Mutating a minibinder against an ArsR family regulator

A phenylalanine stands out on one helix of the target, an ArsR family transcriptional regulator from Halobacteria. The site around it mixes leucines and isoleucines with polar residues and extends to the acidic end of the chain. The binder is a helical miniprotein of 71 residues.

Target sequence: MTSDDSQRNGPEGCELSIDDDTIASVTDRPLETQVDLFSTLGNETRYRILLLLAEADEPVCGCEIEPHLDVGQSSISQSLSRLRKAGLVSRTKDGRWRYYEPTEIGETLAALVESDVATEPLIAD

Starting binder: SENEIRASKIYNRLLRELDSMSDEEAKASIREMHALIQKMKDYSVKLMYYIMLALNIVMFKERKRAEAANQ

The two are predicted to dock like this:
């Protein structure tokens, strides 16, 4: 019996009361996707671009986004690159033009956020 | 809050146990999580939980596709 309850000094002498296995289960959890998605969408420009792409019925050329947002083209290009790296948006090329559309996770997230839609259409067989 | 705590518990269970859950259990959990998120008032908190729910839904769809490919 090795109860270690002698550490009641408060924060200055603080020692975790949680066992090592519990700590490892939290610290070893692969959270990169969740953190990356959250940090990516914690930016208004990137968030609005995702919602714009999800509203479009077809892939959108990067040059067509600027008129709908109050930001410059370089900011849009950087935002699209970041959205692609996070897996929310995919890019295809048609000649020299680059077209963007949501990925499955991007589409699912946009649908949940914009319409507050019941989940049944999203999880139906 | 209670809604956030419960939604987080559902998310973590789906992450860890989806492969052992029936379709009906997984769908019920997703529906419950969605209902909890709809009650949240803080937009930033709602966005965080919608991201989590979207990940769960995509995982569920991937399982369904994998099952179809094996039949």
């Amino acid at each position: 019996m090795t109860s270690d309850d002698s550490q009641r000094n408060g924060p200055e002498g603080c020692e975790l009361s949680i066992d090592d296995d519990t700590i490892a289960s939290v610290t070893d959890r692969p959270l990169e996707t969740q953190v990356d998605l959250f940090s990516t969408l914690g930016n208004e420009t990137r968030y609005r671009i995702l919602l714009l792409l999800a509203e479009a019925d077809e892939p959108v050329c990067g040059c067509e986004i600027e008129p709908h947002l109050d930001v410059g083209q370089s900011s849009i290009s950087q935002s699209l690159s970041r959205l692609r790296k996070a897996g929310l948006v995919s890019r295809t090329k048609d000649g020299r033009w680059r077209y963007y559309e949501p990925t499955e996770i991007g589409e699912t997230l946009a649908a949940l956020v914009e319409s507050d839609v019941a989940t049944e259409p999203l999880i139906a067989d | 809050s209670e809604n956030e705590i419960r939604a987080s518990k559902i998310y973590n269970r789906l992450l860890r146990e989806l492969d052992s859950m029936s379709d009906e259990e997984a769908k019920a959990s997703i529906r419950e999580m969605h209902a909890l998120i709809q009650k949240m008032k803080d937009y930033s908190v709602k966005l965080m939980y919608y991201i989590m729910l979207a990940l769960n839904i995509v995982m569920f769809k991937e399982r369904k596709r994998a099952e179809a490919a094996n039949q």

All structures and changes in binding here are computed predictions, not measurements. In the starting model, the binder's third helix runs across that phenylalanine, target F38, and along the target helix bearing I105, T108, L109 and L112. Its second helix meets the target's tail, from D116 to D125. Each mutant is built on the best design so far, called the reference, and compared with it. Mutated positions always belong to the binder.

1. The first mutant changes Y to F at position 11, in helix 1, and R to G at position 65, in helix 3. Y11 hydrogen bonds to target Q34, and R65 forms a salt bridge with target E104. The mutant is predicted to bind more loosely than the reference and is set aside. It cannot be placed reliably on the target. Each mutation removes a polar link, so either could be responsible.

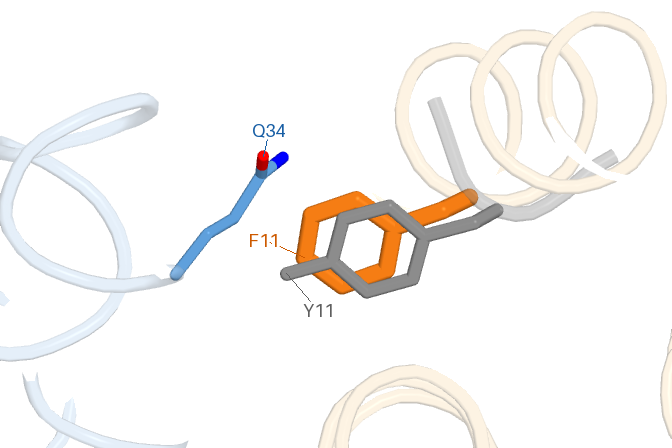
Y to F at position 11 beside target Q34, with the old side chain gray, the new one orange and the target residue blue. These views use one predicted model apiece and draw its polar contacts as dashes; the description keeps to bonds found in a majority of the models.

2. Two mutations fall in helix 3: Y to E at position 43 and L to F at position 53. Y43 hydrogen bonds to target Y47, while L53 rests against target L112. Under this pair, predicted affinity drops sharply, and the reference stays. No dependable bound arrangement emerges. A new negative charge may suit this acidic target poorly, or the ring may crowd target L112, but the effects cannot be separated.

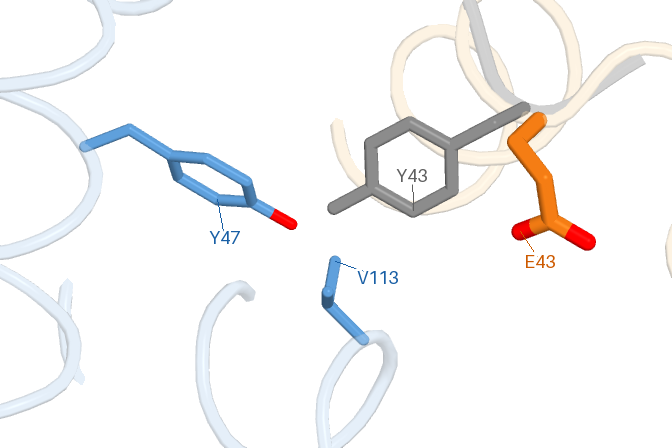
Y to E at position 43, laid onto the earlier design's pose, with target Y47 and V113.

3. Next come K to Y at position 27, in helix 2, and L to W at position 47, in helix 3. K27 lies against target I123 and pairs with target D125, while L47 only grazes target V113. In computed binding, the advantage goes to the reference. The mutant's placement is uncertain, leaving the lost charge pair and the bulk of tryptophan as possible causes.

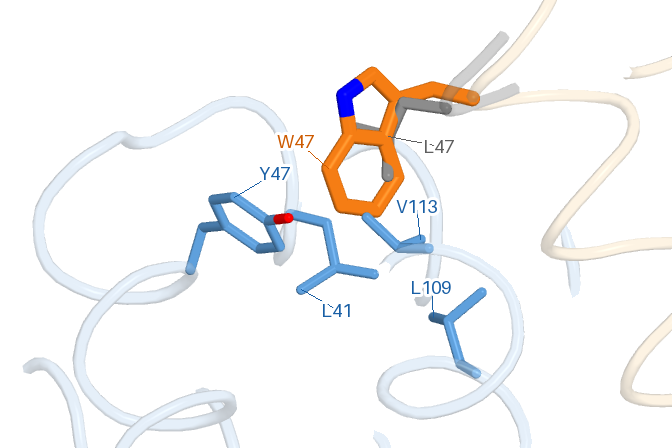
L to W at position 47, with target L41, Y47, L109 and V113.

4. This mutant changes V to N at position 58, where helix 3 sits against target E104 and I105. The mutation is predicted to make the design bind worse, so valine stays. The model offers no trustworthy new contacts. Asparagine is polar and a poor helix former, which probably makes it a bad partner for the target's isoleucine.

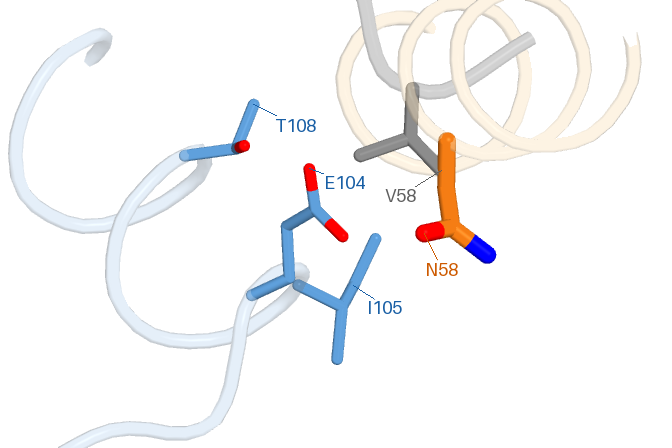
V to N at position 58, with target E104, I105 and T108.

5. In helix 2, I to L at position 30 alters a residue that touches target T119 and I123. Predicted binding is on par with the reference, which is retained. L30 contacts only target I123, while binder H34 gains a hydrogen bond to the backbone of target T119. The loss and the gain may offset each other.

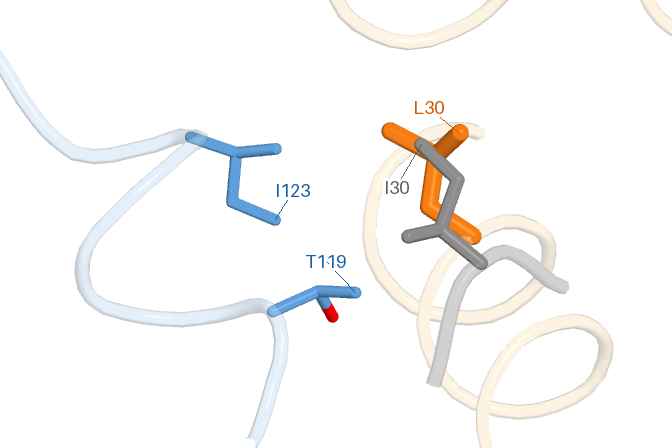
I to L at position 30, with target T119 and I123.

6. Y to F at position 43 removes the hydroxyl from the helix 3 tyrosine that hydrogen bonds to target Y47. Predicted affinity goes up, and this mutant becomes the reference. F43 has no consistent partner on the target in this model, so contacts do not explain the gain. One possibility is that this spot prefers a less polar side chain, which would also fit the earlier mutant containing glutamate.

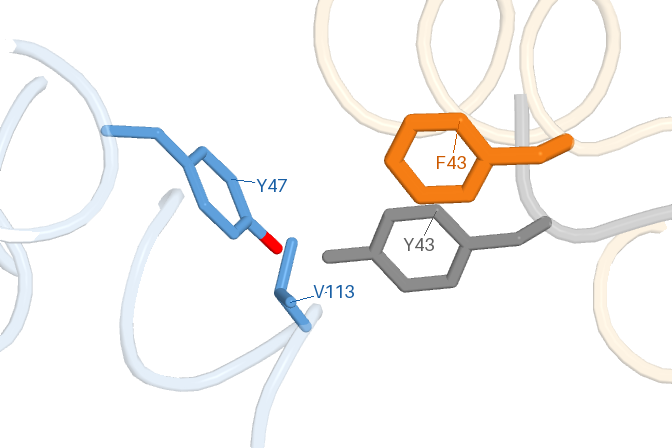
Y to F at position 43, with target Y47 and V113.

7. With F43 in place, R to I at position 65 replaces the helix 3 arginine that pairs with target E104. The predicted advantage lies with the reference. I65 makes no lasting contact with the target. Loss of the salt bridge is the likely cause, and it may also have contributed when the first mutant put glycine here.

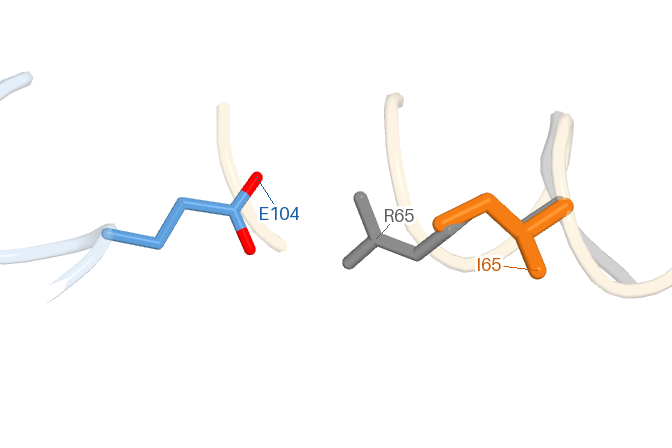
R to I at position 65, with target E104.

8. I to A at position 51 shortens a helix 3 side chain nestled among target L37, F38 and L109. The design is predicted to bind no differently, and isoleucine is kept. A51 reaches only target L109, the binder shifts on the site, and binder L55 loses touch with target I105. The shift may compensate for the missing bulk, though the contacts alone do not account for the tie.

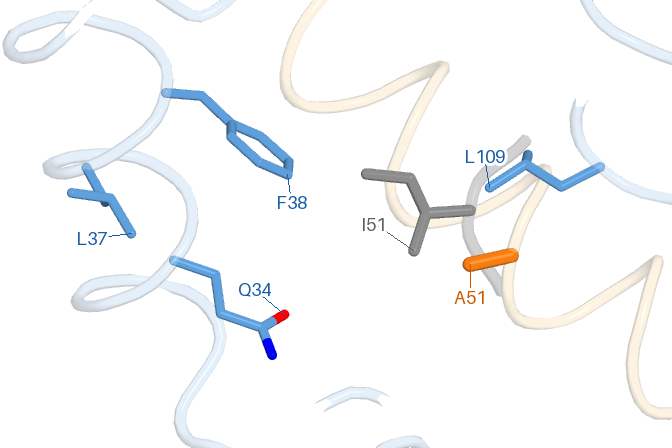
I to A at position 51, with target Q34, L37, F38 and L109.

9. This mutant carries K to Q at position 27, in helix 2. In the current reference, K27 leans on target I123 without its earlier salt bridge. Modelled binding is about level, so the reference is unchanged. Q27 still meets target I123, and binder L55 picks up target L37. Glutamine's methylene groups can apparently stand in for those of lysine.

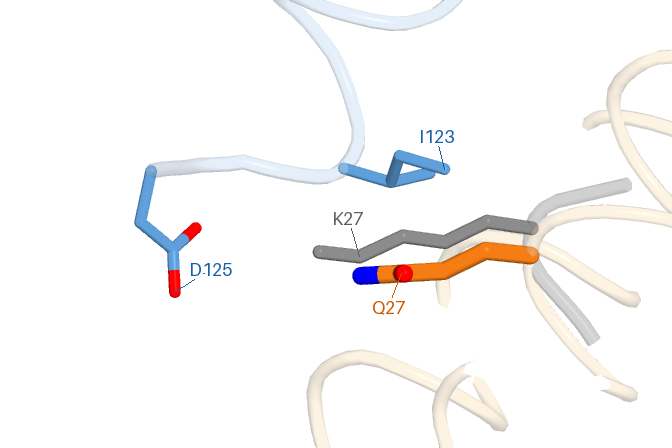
K to Q at position 27, with target I123 and D125.

10. Q to L at position 38, in helix 2, comes with A to W at position 54, in helix 3. Q38 touches target D116 and hydrogen bonds to its backbone, and A54 fits against target T108 and L109. Computed affinity falls steeply, and neither mutation is kept. The bound position is unresolved. Tryptophan plausibly forces the helices apart, although leucine's inability to make the backbone bond could matter too.

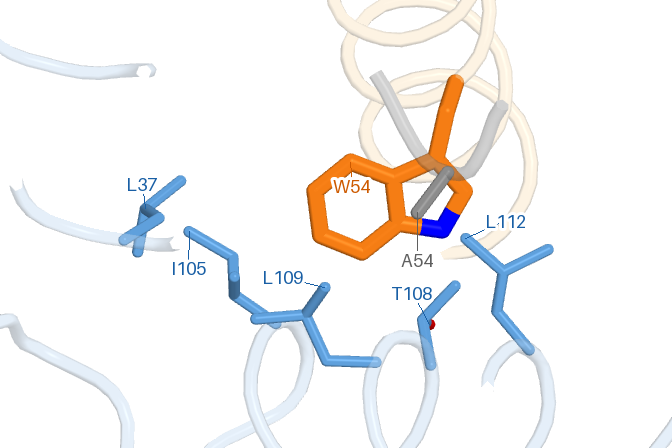
A to W at position 54, with target L37, I105, T108, L109 and L112.

11. Helix 3 receives L to M at position 55 and K to H at position 64. L55 contacts target I105, and K64 just brushes target D125. The binding prediction favors the reference. M55 now lies against target Q34, H64 touches and hydrogen bonds to target D125, and binder H34 reaches target L112. These additions may not repay the lost nonpolar contact with target I105, but neither mutation can be singled out.

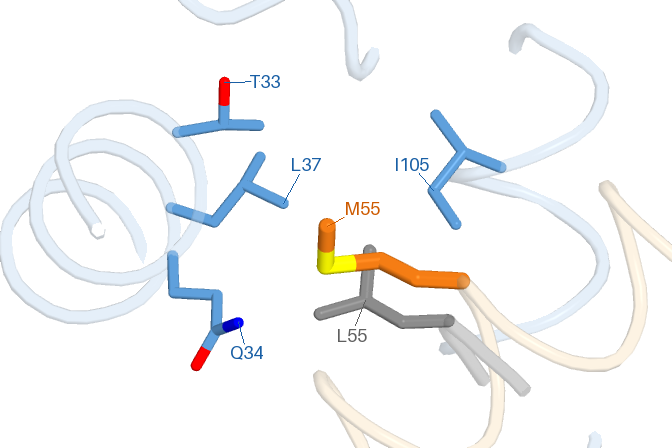
L to M at position 55, with target T33, Q34, L37 and I105.

12. A to Q at position 54 changes only the helix 3 alanine facing target T108 and L109. It is predicted to make the design bind far worse and is discarded. The model finds no convincing fit. Together with the tryptophan mutant, this suggests that the helices approach too closely here to admit a long side chain, whether polar or aromatic.

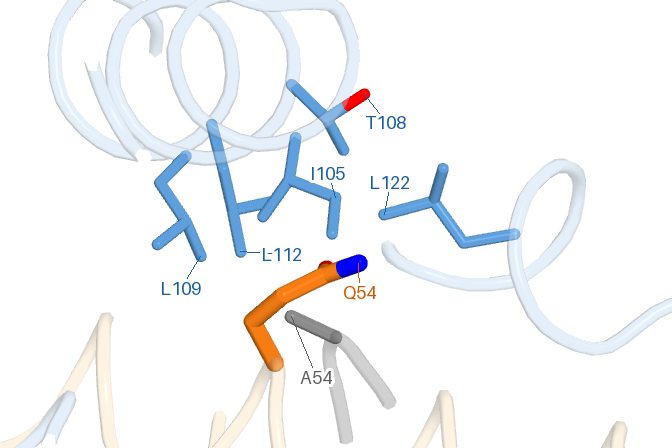
A to Q at position 54, with target I105, T108, L109, L112 and L122.

13. This mutant combines S to D at position 44 and M to Q at position 52, both in helix 3. S44 has only a glancing contact with target F38, as does M52 with target Q34. The mutant is predicted to bind far more tightly and becomes the reference. D44 remains at the fringe of target F38. Q52 sits against target Q34 and hydrogen bonds to it, and binder I51 now touches that residue too. Amides both donate and accept hydrogen bonds, so the paired glutamines are a plausible explanation, but neither mutation is tested alone.

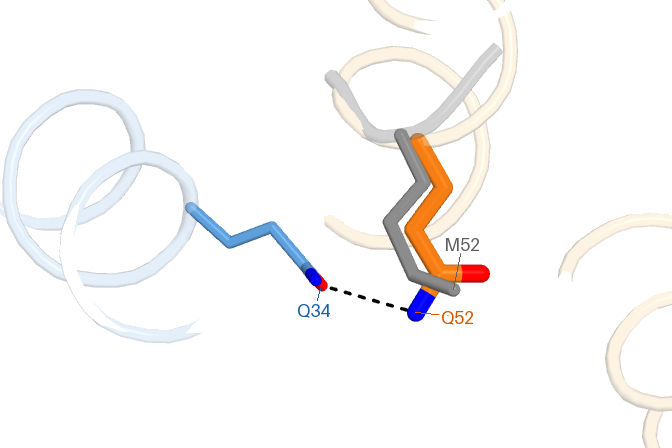
M to Q at position 52, with target Q34.

14. On the design carrying F43, D44 and Q52, Y to K at position 50 replaces a helix 3 ring that covers target L112 and V113. Predicted affinity goes down, and tyrosine stays. K50 touches both residues and hydrogen bonds to the backbone of target L112. Binder D44 settles against target F38, while binder I57 loses target L112. A flexible, charged chain probably shields this nonpolar patch less well than a broad ring.

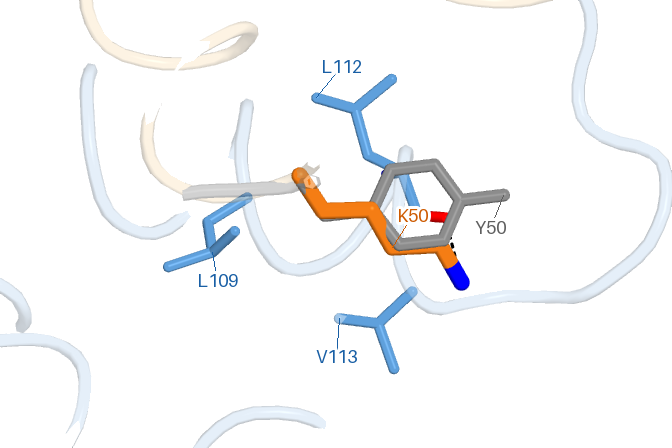
Y to K at position 50, with target L109, L112 and V113.

15. L to P at position 47 alters a helix 3 residue that now rests on target F38 and L41. The reference holds a large predicted advantage and is kept. P47 retains only target F38, and binder F43 loses the contact with target Y47 that it makes in the current reference. Proline lacks the backbone hydrogen that helices use for bonding, so it likely distorts this stretch as well as covering less surface.

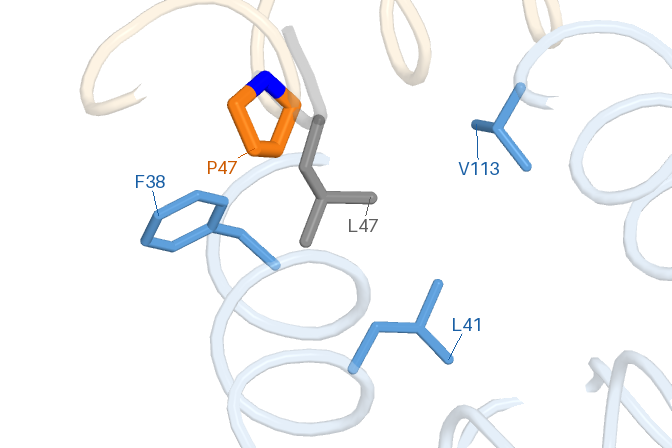
L to P at position 47, with target F38, L41 and V113.

16. D to P at position 23, in helix 2, is paired with K to R at position 64, in helix 3. D23 has no regular partner on the target, and K64 only skims target D125. The pair is predicted to leave binding essentially unchanged and is not adopted. P23 also stays clear of the target, while R64 forms a salt bridge with target D125. A charge pair at the very end of the target chain may be too exposed to water to add much.

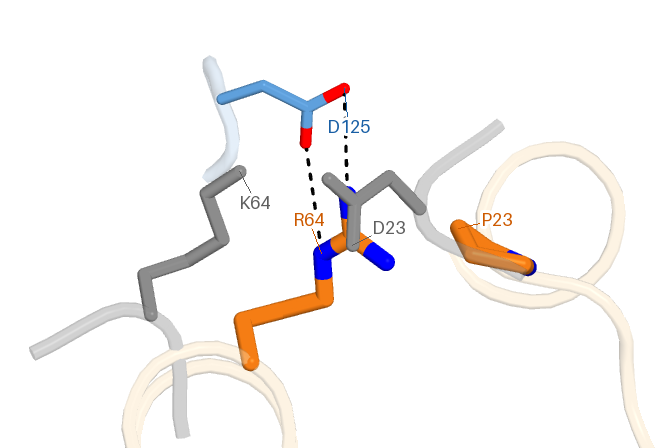
K to R at position 64 and D to P at position 23, with target D125.

The best design overall is mutant 13, which carries Y to F at position 43, S to D at position 44 and M to Q at position 52. It is predicted to bind far better than the starting design, and its interface is modelled with confidence.

Final binder: SENEIRASKIYNRLLRELDSMSDEEAKASIREMHALIQKMKDFDVKLMYYIQLALNIVMFKERKRAEAANQ

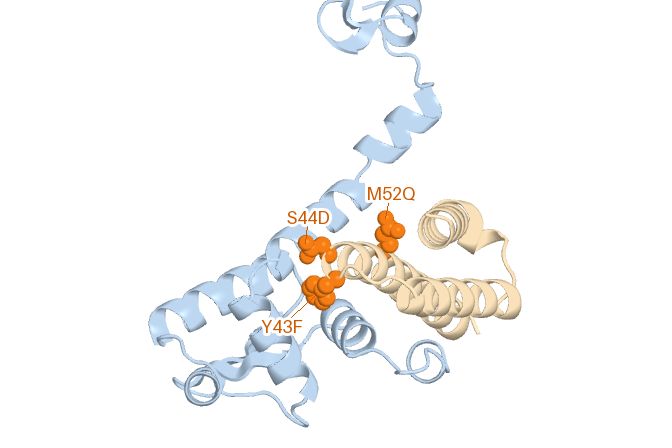
The final complex, with the target pale blue, the binder pale orange and the side chains that differ from the start as orange spheres.

For this target, the predictions favor a largely nonpolar face on the binder's third helix. Binder L47, M48 and I51 gather around target F38, and binder Y50, L53, A54, L55, I57 and V58 follow the target helix from E104 to V113. Binder K27, I30, I57 and F60 surround target I123 in the tail. Among the residues tried, the models prefer a small side chain at position 54, an aromatic ring at 50, a nonpolar residue at 58 and phenylalanine at 43. They tolerate glutamine at 27, leucine at 30 and even alanine at 51.

Around that face, the predictions favor specific polar partners: arginine at binder position 65 for target E104, and glutamine at 52, introduced together with aspartate at 44, joining binder Y11 at target Q34. Extra bonds to target D125 come with no predicted gain in the combinations tried. The changes to avoid, by these predictions, are bulk at position 54, proline at 47, lysine at 50, asparagine at 58 and removal of the positive charge at 65.